Side-chain swaps in a minibinder against GemA

The target was the bacterial regulatory protein GemA.

Target sequence: MPDVSSDREYRRRALAKIHIAKKELGLSDEEYRDLVSSAVPGKQSAADLTDGELRLLLDRLAELGWRPRLPRVAERPLPPMVWKARELWLQLHRAGKVHNPSWAALGRFTKRMTGVGDLRRLSVKQATVVIEALKQWLERVE

Starting binder sequence: SPFFSLTAFFLNLADEMEDYTDKEIEEIFFVLSSGDKKKIRKLGKKYPKLFDENADEVAEYMEYLN

Co-folded model of the target and the binder:
Amino acid sequence: MPDVSSDREYRRRALAKIHIAKKELGLSDEEYRDLVSSAVPGKQSAADLTDGELRLLLDRLAELGWRPRLPRVAERPLPPMVWKARELWLQLHRAGKVHNPSWAALGRFTKRMTGVGDLRRLSVKQATVVIEALKQWLERVE
Amino acid sequence: SPFFSLTAFFLNLADEMEDYTDKEIEEIFFVLSSGDKKKIRKLGKKYPKLFDENADEVAEYMEYLN
Repeated sequence: MPDVSSDREYRRRALAKIHIAKKELGLSDEEYRDLVSSAVPGKQSAADLTDGELRLLLDRLAELGWRPRLPRVAERPLPPMVWKARELWLQLHRAGKVHNPSWAALGRFTKRMTGVGDLRRLSVKQATVVIEALKQWLERVE
Repeated sequence: SPFFSLTAFFLNLADEMEDYTDKEIEEIFFVLSSGDKKKIRKLGKKYPKLFDENADEVAEYMEYLN
């Protein structure tokens, strides 16, 4: 008989992978439900799939062009200073000084200021540069 | 604290969800992948130990990944 503990681990990871793929492919909720029911007629939730049906769904996502990202080295949490920069960016947006409130737009600003657009890779000195620039911008009359 | 990539975050979270049903796991990842900060914060209230009290940071992170 299969190991129930191992089966549960497989299912948790399969459900995670399906939703990684949904997000990376940009599927709407409706497109996702349609994909599930086209792969397994009568089912619209991955939680209702058998292990074999989960594998089939993952194969279908791969056929749509899903390419899992390569494993990365141990990741660090976002530094507190990056969260401070995010808070200031949102304040600038509310003040009408920044049109685009997204993390991506903050990343582009950060790249202009420090040469590094990946906020997860900012040094303390680089984060300080960004935060001080954002504070000065927020304080300007215009 | 949140993880760097979507893949690492989701897979590590899945490994910590031994006590959750498949329905709960599907709900959690469905809401997380939406990037909707309000829904993600509400999810953290529904499942208090899911994010180690970091639901606000997770919500910001998932929006960032959109």

All structures and binding effects described here were computed, and none was measured.

The first mutant carried K23M and E63W, and the prediction was much weaker binding. Binder Lys23 had rested against target Ala47 and formed a salt bridge with Asp48, whereas binder Glu63 had no stable partner. The mutant could not be placed reliably on GemA. Methionine cannot keep a salt bridge, which may have mattered, but the bulky tryptophan could also have contributed.

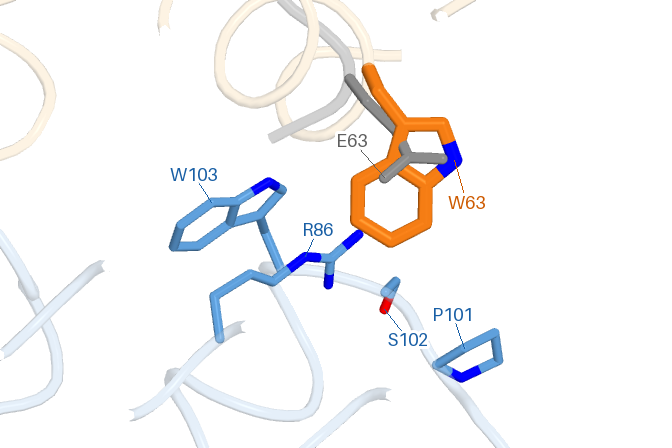
E63W is overlaid on the earlier pose near target Arg86, Pro101, Ser102 and Trp103, with the old side chain gray, the new one orange and target residues blue. Dashes in these pictures mark polar contacts in a single prediction; the description keeps to bonds found in a majority of the models.

With S5N and L6I, the modelled interaction was severely undermined. Binder Ser5 had hydrogen-bonded to target Glu75, which Asn5 only grazed. Binder Leu6 had lain against target Ile20 and Lys23, but Ile6 kept only the lysine, and the binder shifted. Isoleucine branches closer to the backbone and may have fitted less well, although neither swap was tested alone.

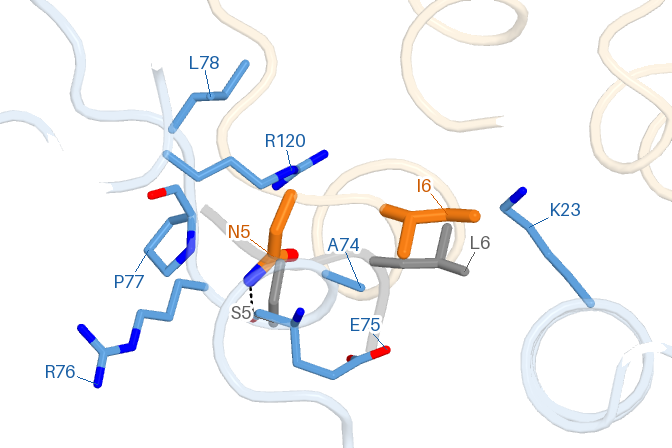
S5N and L6I are shown with target Lys23, Glu75 and Arg120.

Binding was evaluated for T7S, which was predicted to help. Serine kept the contact between the binder's first helix and target Ile20 and added a hydrogen bond to the backbone of Arg69. Shedding threonine's methyl group perhaps let the hydroxyl approach that loop. Binder Glu26 also gained hydrogen bonds to target Ser45 and the Ala47 backbone. This mutant replaced the starting design as the baseline.

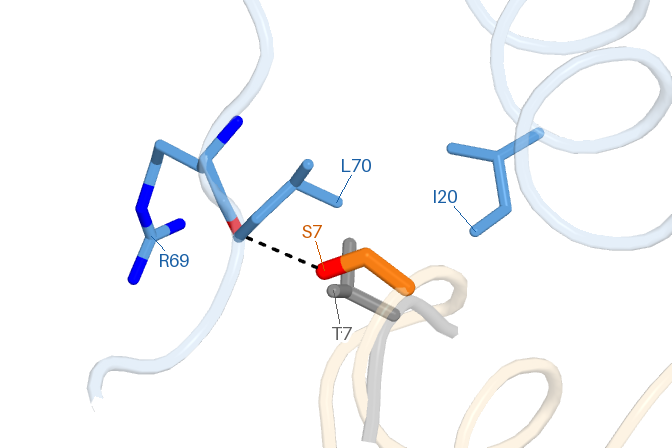
T7S is shown with target Ile20, Arg69 and Leu70, the old binder overlaid on the new pose.

For E26Q, the computed verdict was a large loss of binding. Glu26, on the binder's second helix, had hydrogen-bonded to target His19, Tyr32 and Ser45 and to the backbone of Ala46 and Ala47. Glutamine gave no dependable bound structure. Its amide removes the charge and replaces an acceptor with a donor, probably a poor match for a site rich in donors.

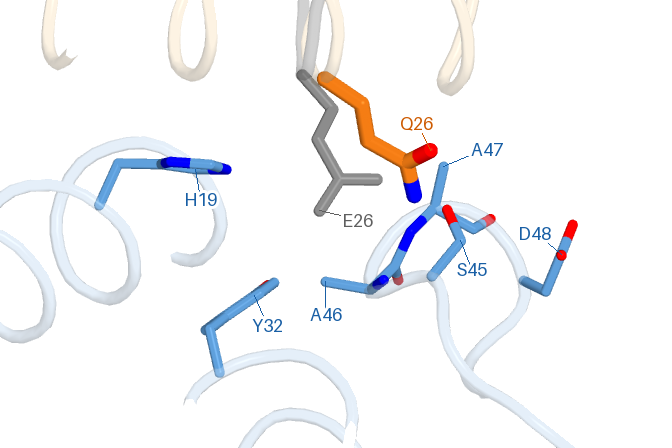
E26Q is overlaid on the earlier pose among target His19, Tyr32, Ser45, Ala46 and Ala47.

Owing to E26D, the predicted interaction was greatly weakened. Aspartate retained the charge, yet the binder's placement became uncertain. Being one methylene shorter, it may have been unable to span the glutamate's hydrogen-bond network in this baseline.

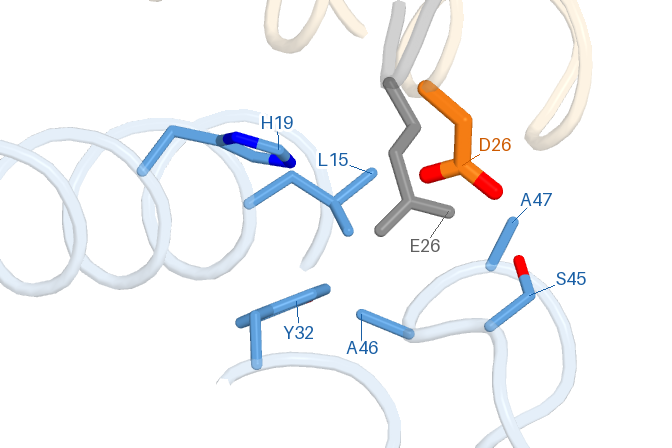
E26D is overlaid on the earlier pose among target Leu15, His19, Tyr32 and Ser45.

When E26V was assessed, it badly hurt modelled binding. Again no trustworthy complex emerged. Valine's short, nonpolar side chain can make none of the glutamate's hydrogen bonds and presumably left the target's donors unsatisfied.

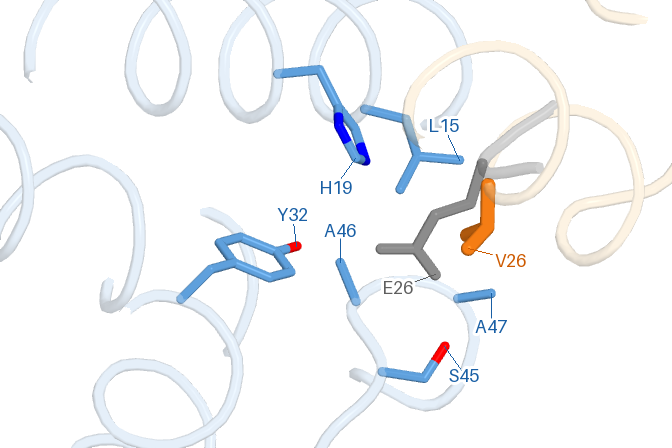
E26V is overlaid on the earlier pose near target Leu15, His19, Tyr32 and Ala46.

The next mutant combined F30S and N66Q, and predicted binding fell sharply. Binder Phe30 had packed against target His19, Lys22, Asp29 and Tyr32, and binder Asn66 had hydrogen-bonded to target Lys23. The mutant had no well-defined binding mode. Loss of the broad aromatic surface was a plausible cause, though it could not be separated from the terminal swap.

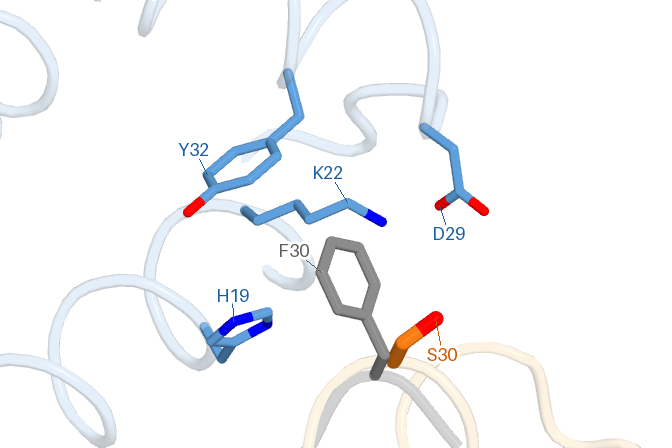
F30S is overlaid on the earlier pose beside target His19, Lys22, Asp29 and Tyr32.

With K23D and S33A, the computed interaction was strongly undermined. Binder Lys23 had paired with target Asp48, while binder Ser33 had touched target Lys23 and made a backbone hydrogen bond with it. The new contacts could not be established. Aspartate would have set one negative charge beside another, but the missing serine hydroxyl may also have counted.

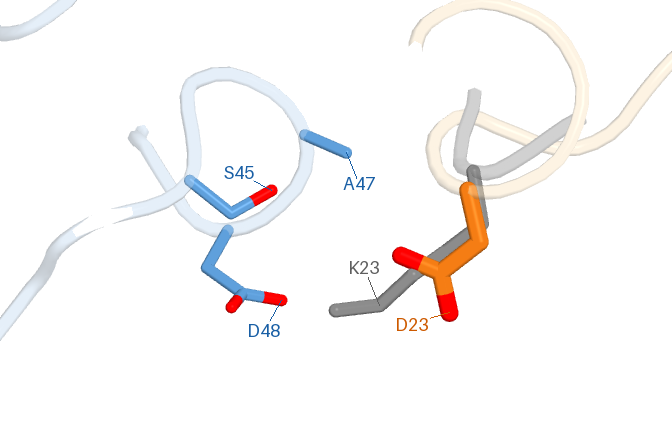
K23D is overlaid on the earlier pose near target Ser45, Ala47 and Asp48.

Binding was evaluated for F30Y with D52L, a pair predicted to help. Binder Tyr30 stayed against target His19, Asp29 and Tyr32, gave up Lys22 and gained a hydrogen bond to Arg33. The binder shifted, bringing its Leu6 against target Glu24 and its Ser33 into a hydrogen bond with target His19. Binder position 52 had no lasting target contact before or after, but that did not establish tyrosine as the cause. Both swaps entered the baseline.

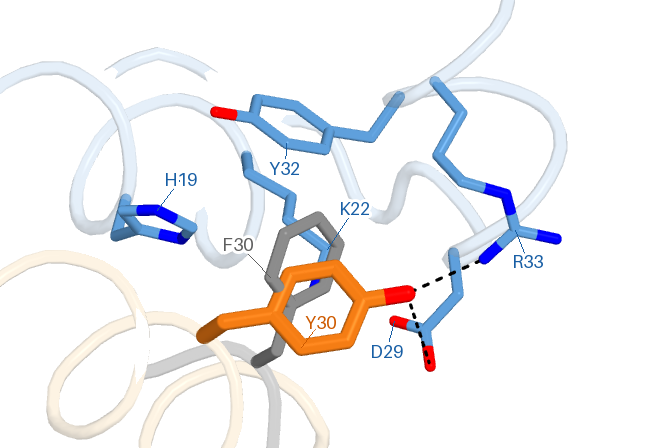
F30Y is shown with target His19, Lys22, Asp29, Tyr32 and Arg33.

For K23H, the prediction was essentially unchanged binding. Binder Lys23 by now only brushed target Ala47 and Asp48; histidine leaned on the former and hydrogen-bonded to the latter. One modest polar contact apparently served as well as another, and the baseline kept lysine.

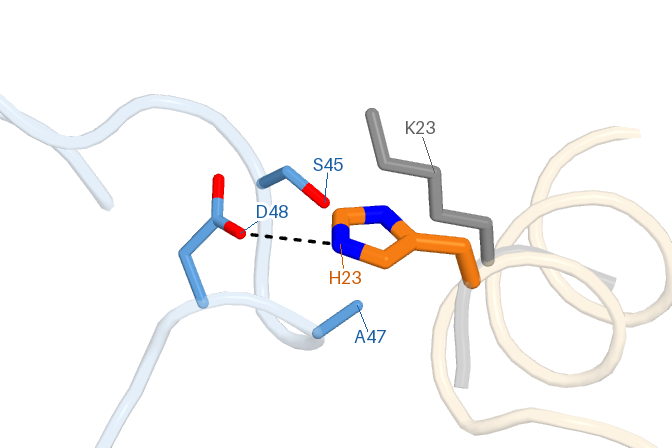
K23H is shown with target Ser45, Ala47 and Asp48.

As a result of E16G and E53V, the modelled interaction was far weaker. Neither binder glutamate had consistently touched GemA, so contacts did not explain why the mutant lacked a reliable placement. Glycine is a poor helix former and might have loosened the binder's first helix.

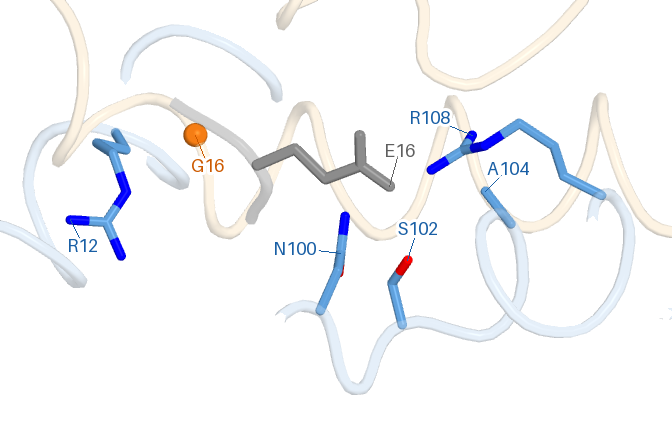
E16G is overlaid on the earlier pose with target Arg12, Asn100, Ser102 and Arg108.

Evaluated together, E18K and L52E neither helped nor hurt predicted binding appreciably. In a binder loop, Lys18 lay against target Arg12, which Glu18 had scarcely reached, while position 52 still had no regular partner. Charge repulsion may have offset the added packing. Neither swap was kept.

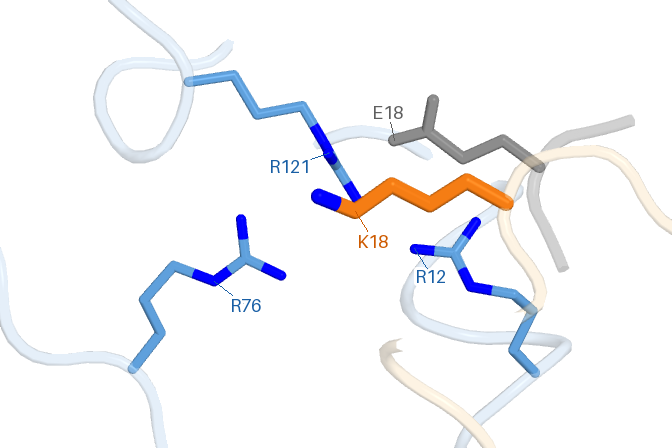
E18K is shown with target Arg12, Arg76 and Arg121.

F10I came next, and the computed result was greatly reduced binding. Binder Phe10 had covered target His19 and Ile20, whereas isoleucine touched Ala16 and Ile20. The binder moved, and its Leu6 lost target Ile20, Lys23 and Glu24, although its Glu26 gained hydrogen bonds. The ring's reach probably helped seat the first helix.

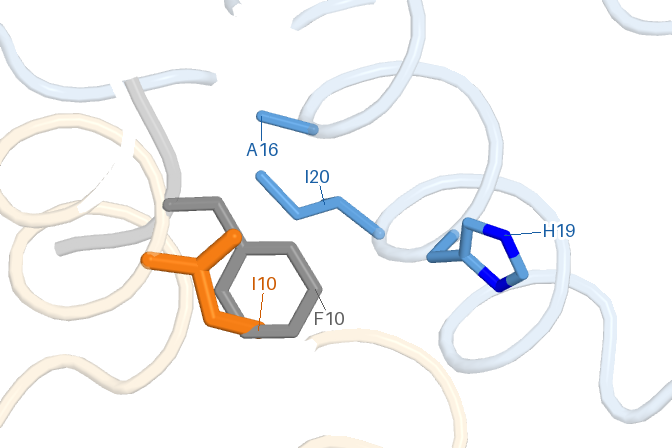
F10I is shown with target Ala16, His19 and Ile20.

With L6E and Y20W, the predicted interaction was heavily undermined. Binder Glu6 formed a salt bridge with target Lys23 but lacked leucine's contacts with Ile20 and Glu24. Binder Trp20 kept tyrosine's backbone hydrogen bond to target Arg8. Elsewhere, binder Glu26 lost its hydrogen bonds to target His19 and Tyr32 while gaining others to Ser45 and Ala46. Whichever swap was responsible, the new bonds apparently could not make up the losses.

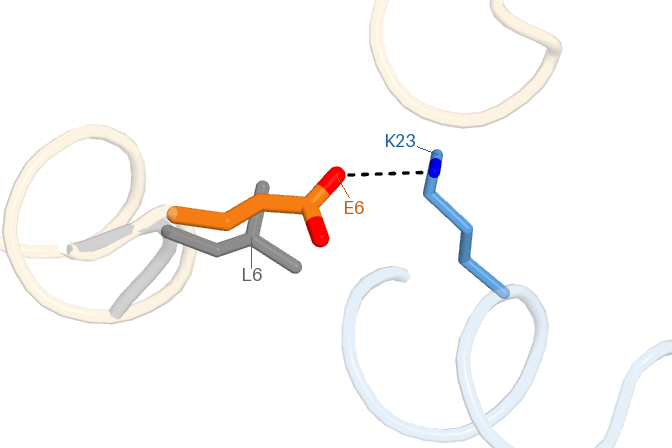
L6E is shown with target Lys23, the old binder overlaid on the new pose.

Binding was assessed for E26D with Y30F, which together helped in the prediction. Binder Asp26 gave up target Tyr32 but hydrogen-bonded to His19 and Ser45 and nestled against Leu15, Ala46 and Ala47. The restored binder Phe30 packed against target Arg33 instead of hydrogen-bonding to it, and made a backbone hydrogen bond with Lys22. This mutant became the baseline.

It differed from the earlier, much poorer E26D mutant only in having Leu52 in place of Asp52. Tolerance of the shorter acid therefore seemed to depend on a binder residue outside the interface, an effect the contacts did not explain.

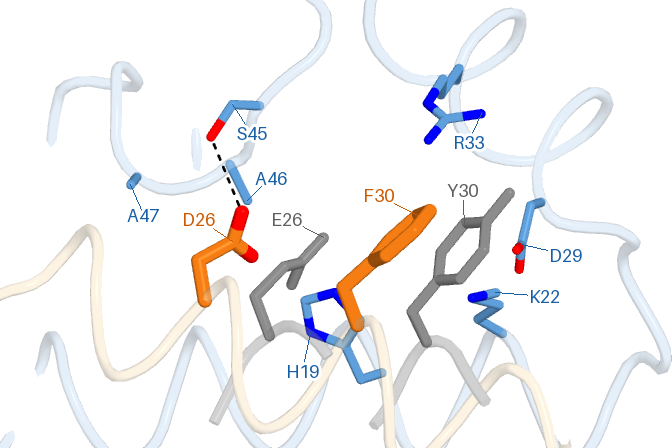
E26D and Y30F are shown with target His19, Lys22, Asp29, Arg33, Ser45, Ala46 and Ala47.

For S7W with Y61F, the prediction was reduced binding. Binder Ser7 had touched target Ile20 and hydrogen-bonded to Arg69; tryptophan spread across Lys17, Ile20, Trp66, Pro68 and Arg69 and bonded to Glu24 instead. Binder position 61 went from grazing target Lys23 to resting on Trp103. As the pose shifted, binder Ser33 lost its packing against target His19 and Lys22, and binder Phe30 lost its backbone bond. The added bulk may have displaced the second helix, and neither swap was retained.

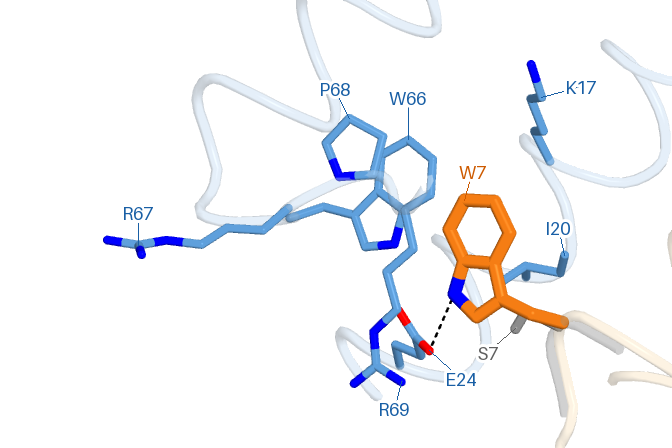
S7W is shown with target Lys17, Ile20, Glu24, Trp66 and Arg69, the old binder overlaid on the new pose.

With K23H made in this newer baseline, the modelled binding strength was largely undisturbed. Histidine again replaced lysine's glancing contacts with packing against target Ala47 and a hydrogen bond to Asp48. The pose moved without clear benefit, and lysine stayed.

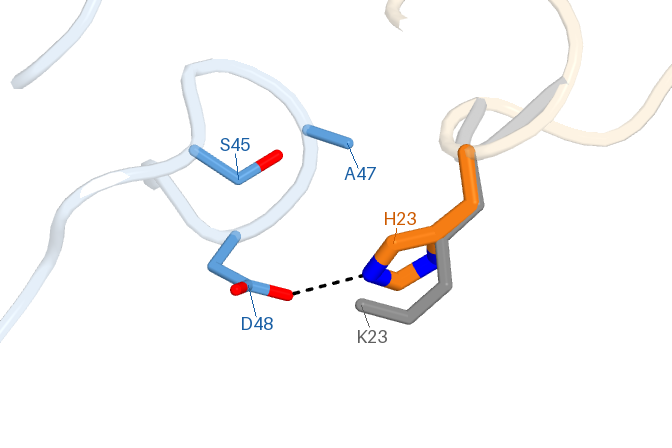
K23H is shown with target Ser45, Ala47 and Asp48, the old binder overlaid on the new pose.

The best design overall was the baseline reached with E26D and Y30F. It differed from the start by T7S, E26D and D52L and was predicted to bind far better.

Final binder sequence: SPFFSLSAFFLNLADEMEDYTDKEIDEIFFVLSSGDKKKIRKLGKKYPKLFLENADEVAEYMEYLN

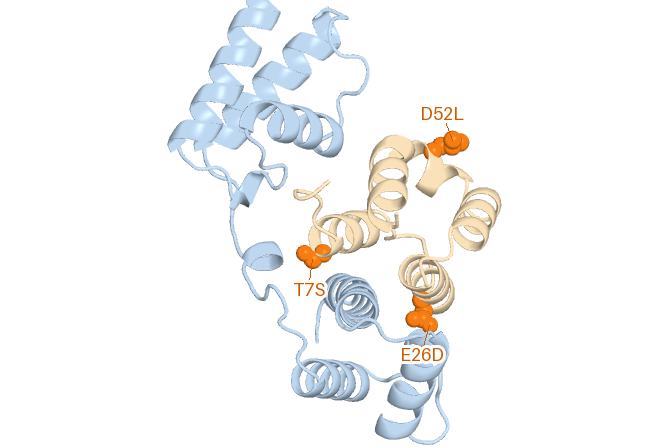
The whole final complex is shown with the target pale blue, the binder pale orange and the side chains that differ from the start as orange spheres.

The predictions favored a binder that laid two helices across the GemA helix bearing His19 and Ile20. On the binder's first helix, they preferred leucine at 6, a small serine at 7 and an aromatic ring at 10. On the second, they favored phenylalanine or tyrosine at 30, lysine or histidine at 23, and a carboxylate at 26, where aspartate succeeded only alongside Leu52. Binder Asp15 and Asp22 paired with target arginines, and binder Leu11, Ala14, Ile25 and Phe29 supplied packing, though none of these was varied.

The predictions disfavored a neutral residue at binder position 26 and loss of the ring at 10. Less certainly, because the swaps came in pairs, they argued against isoleucine or glutamate at 6, tryptophan at 7, glycine at 16, methionine or aspartate at 23, and serine at 30. Extra contacts brought no expected gain when they came at the cost of those around target His19 and Ile20.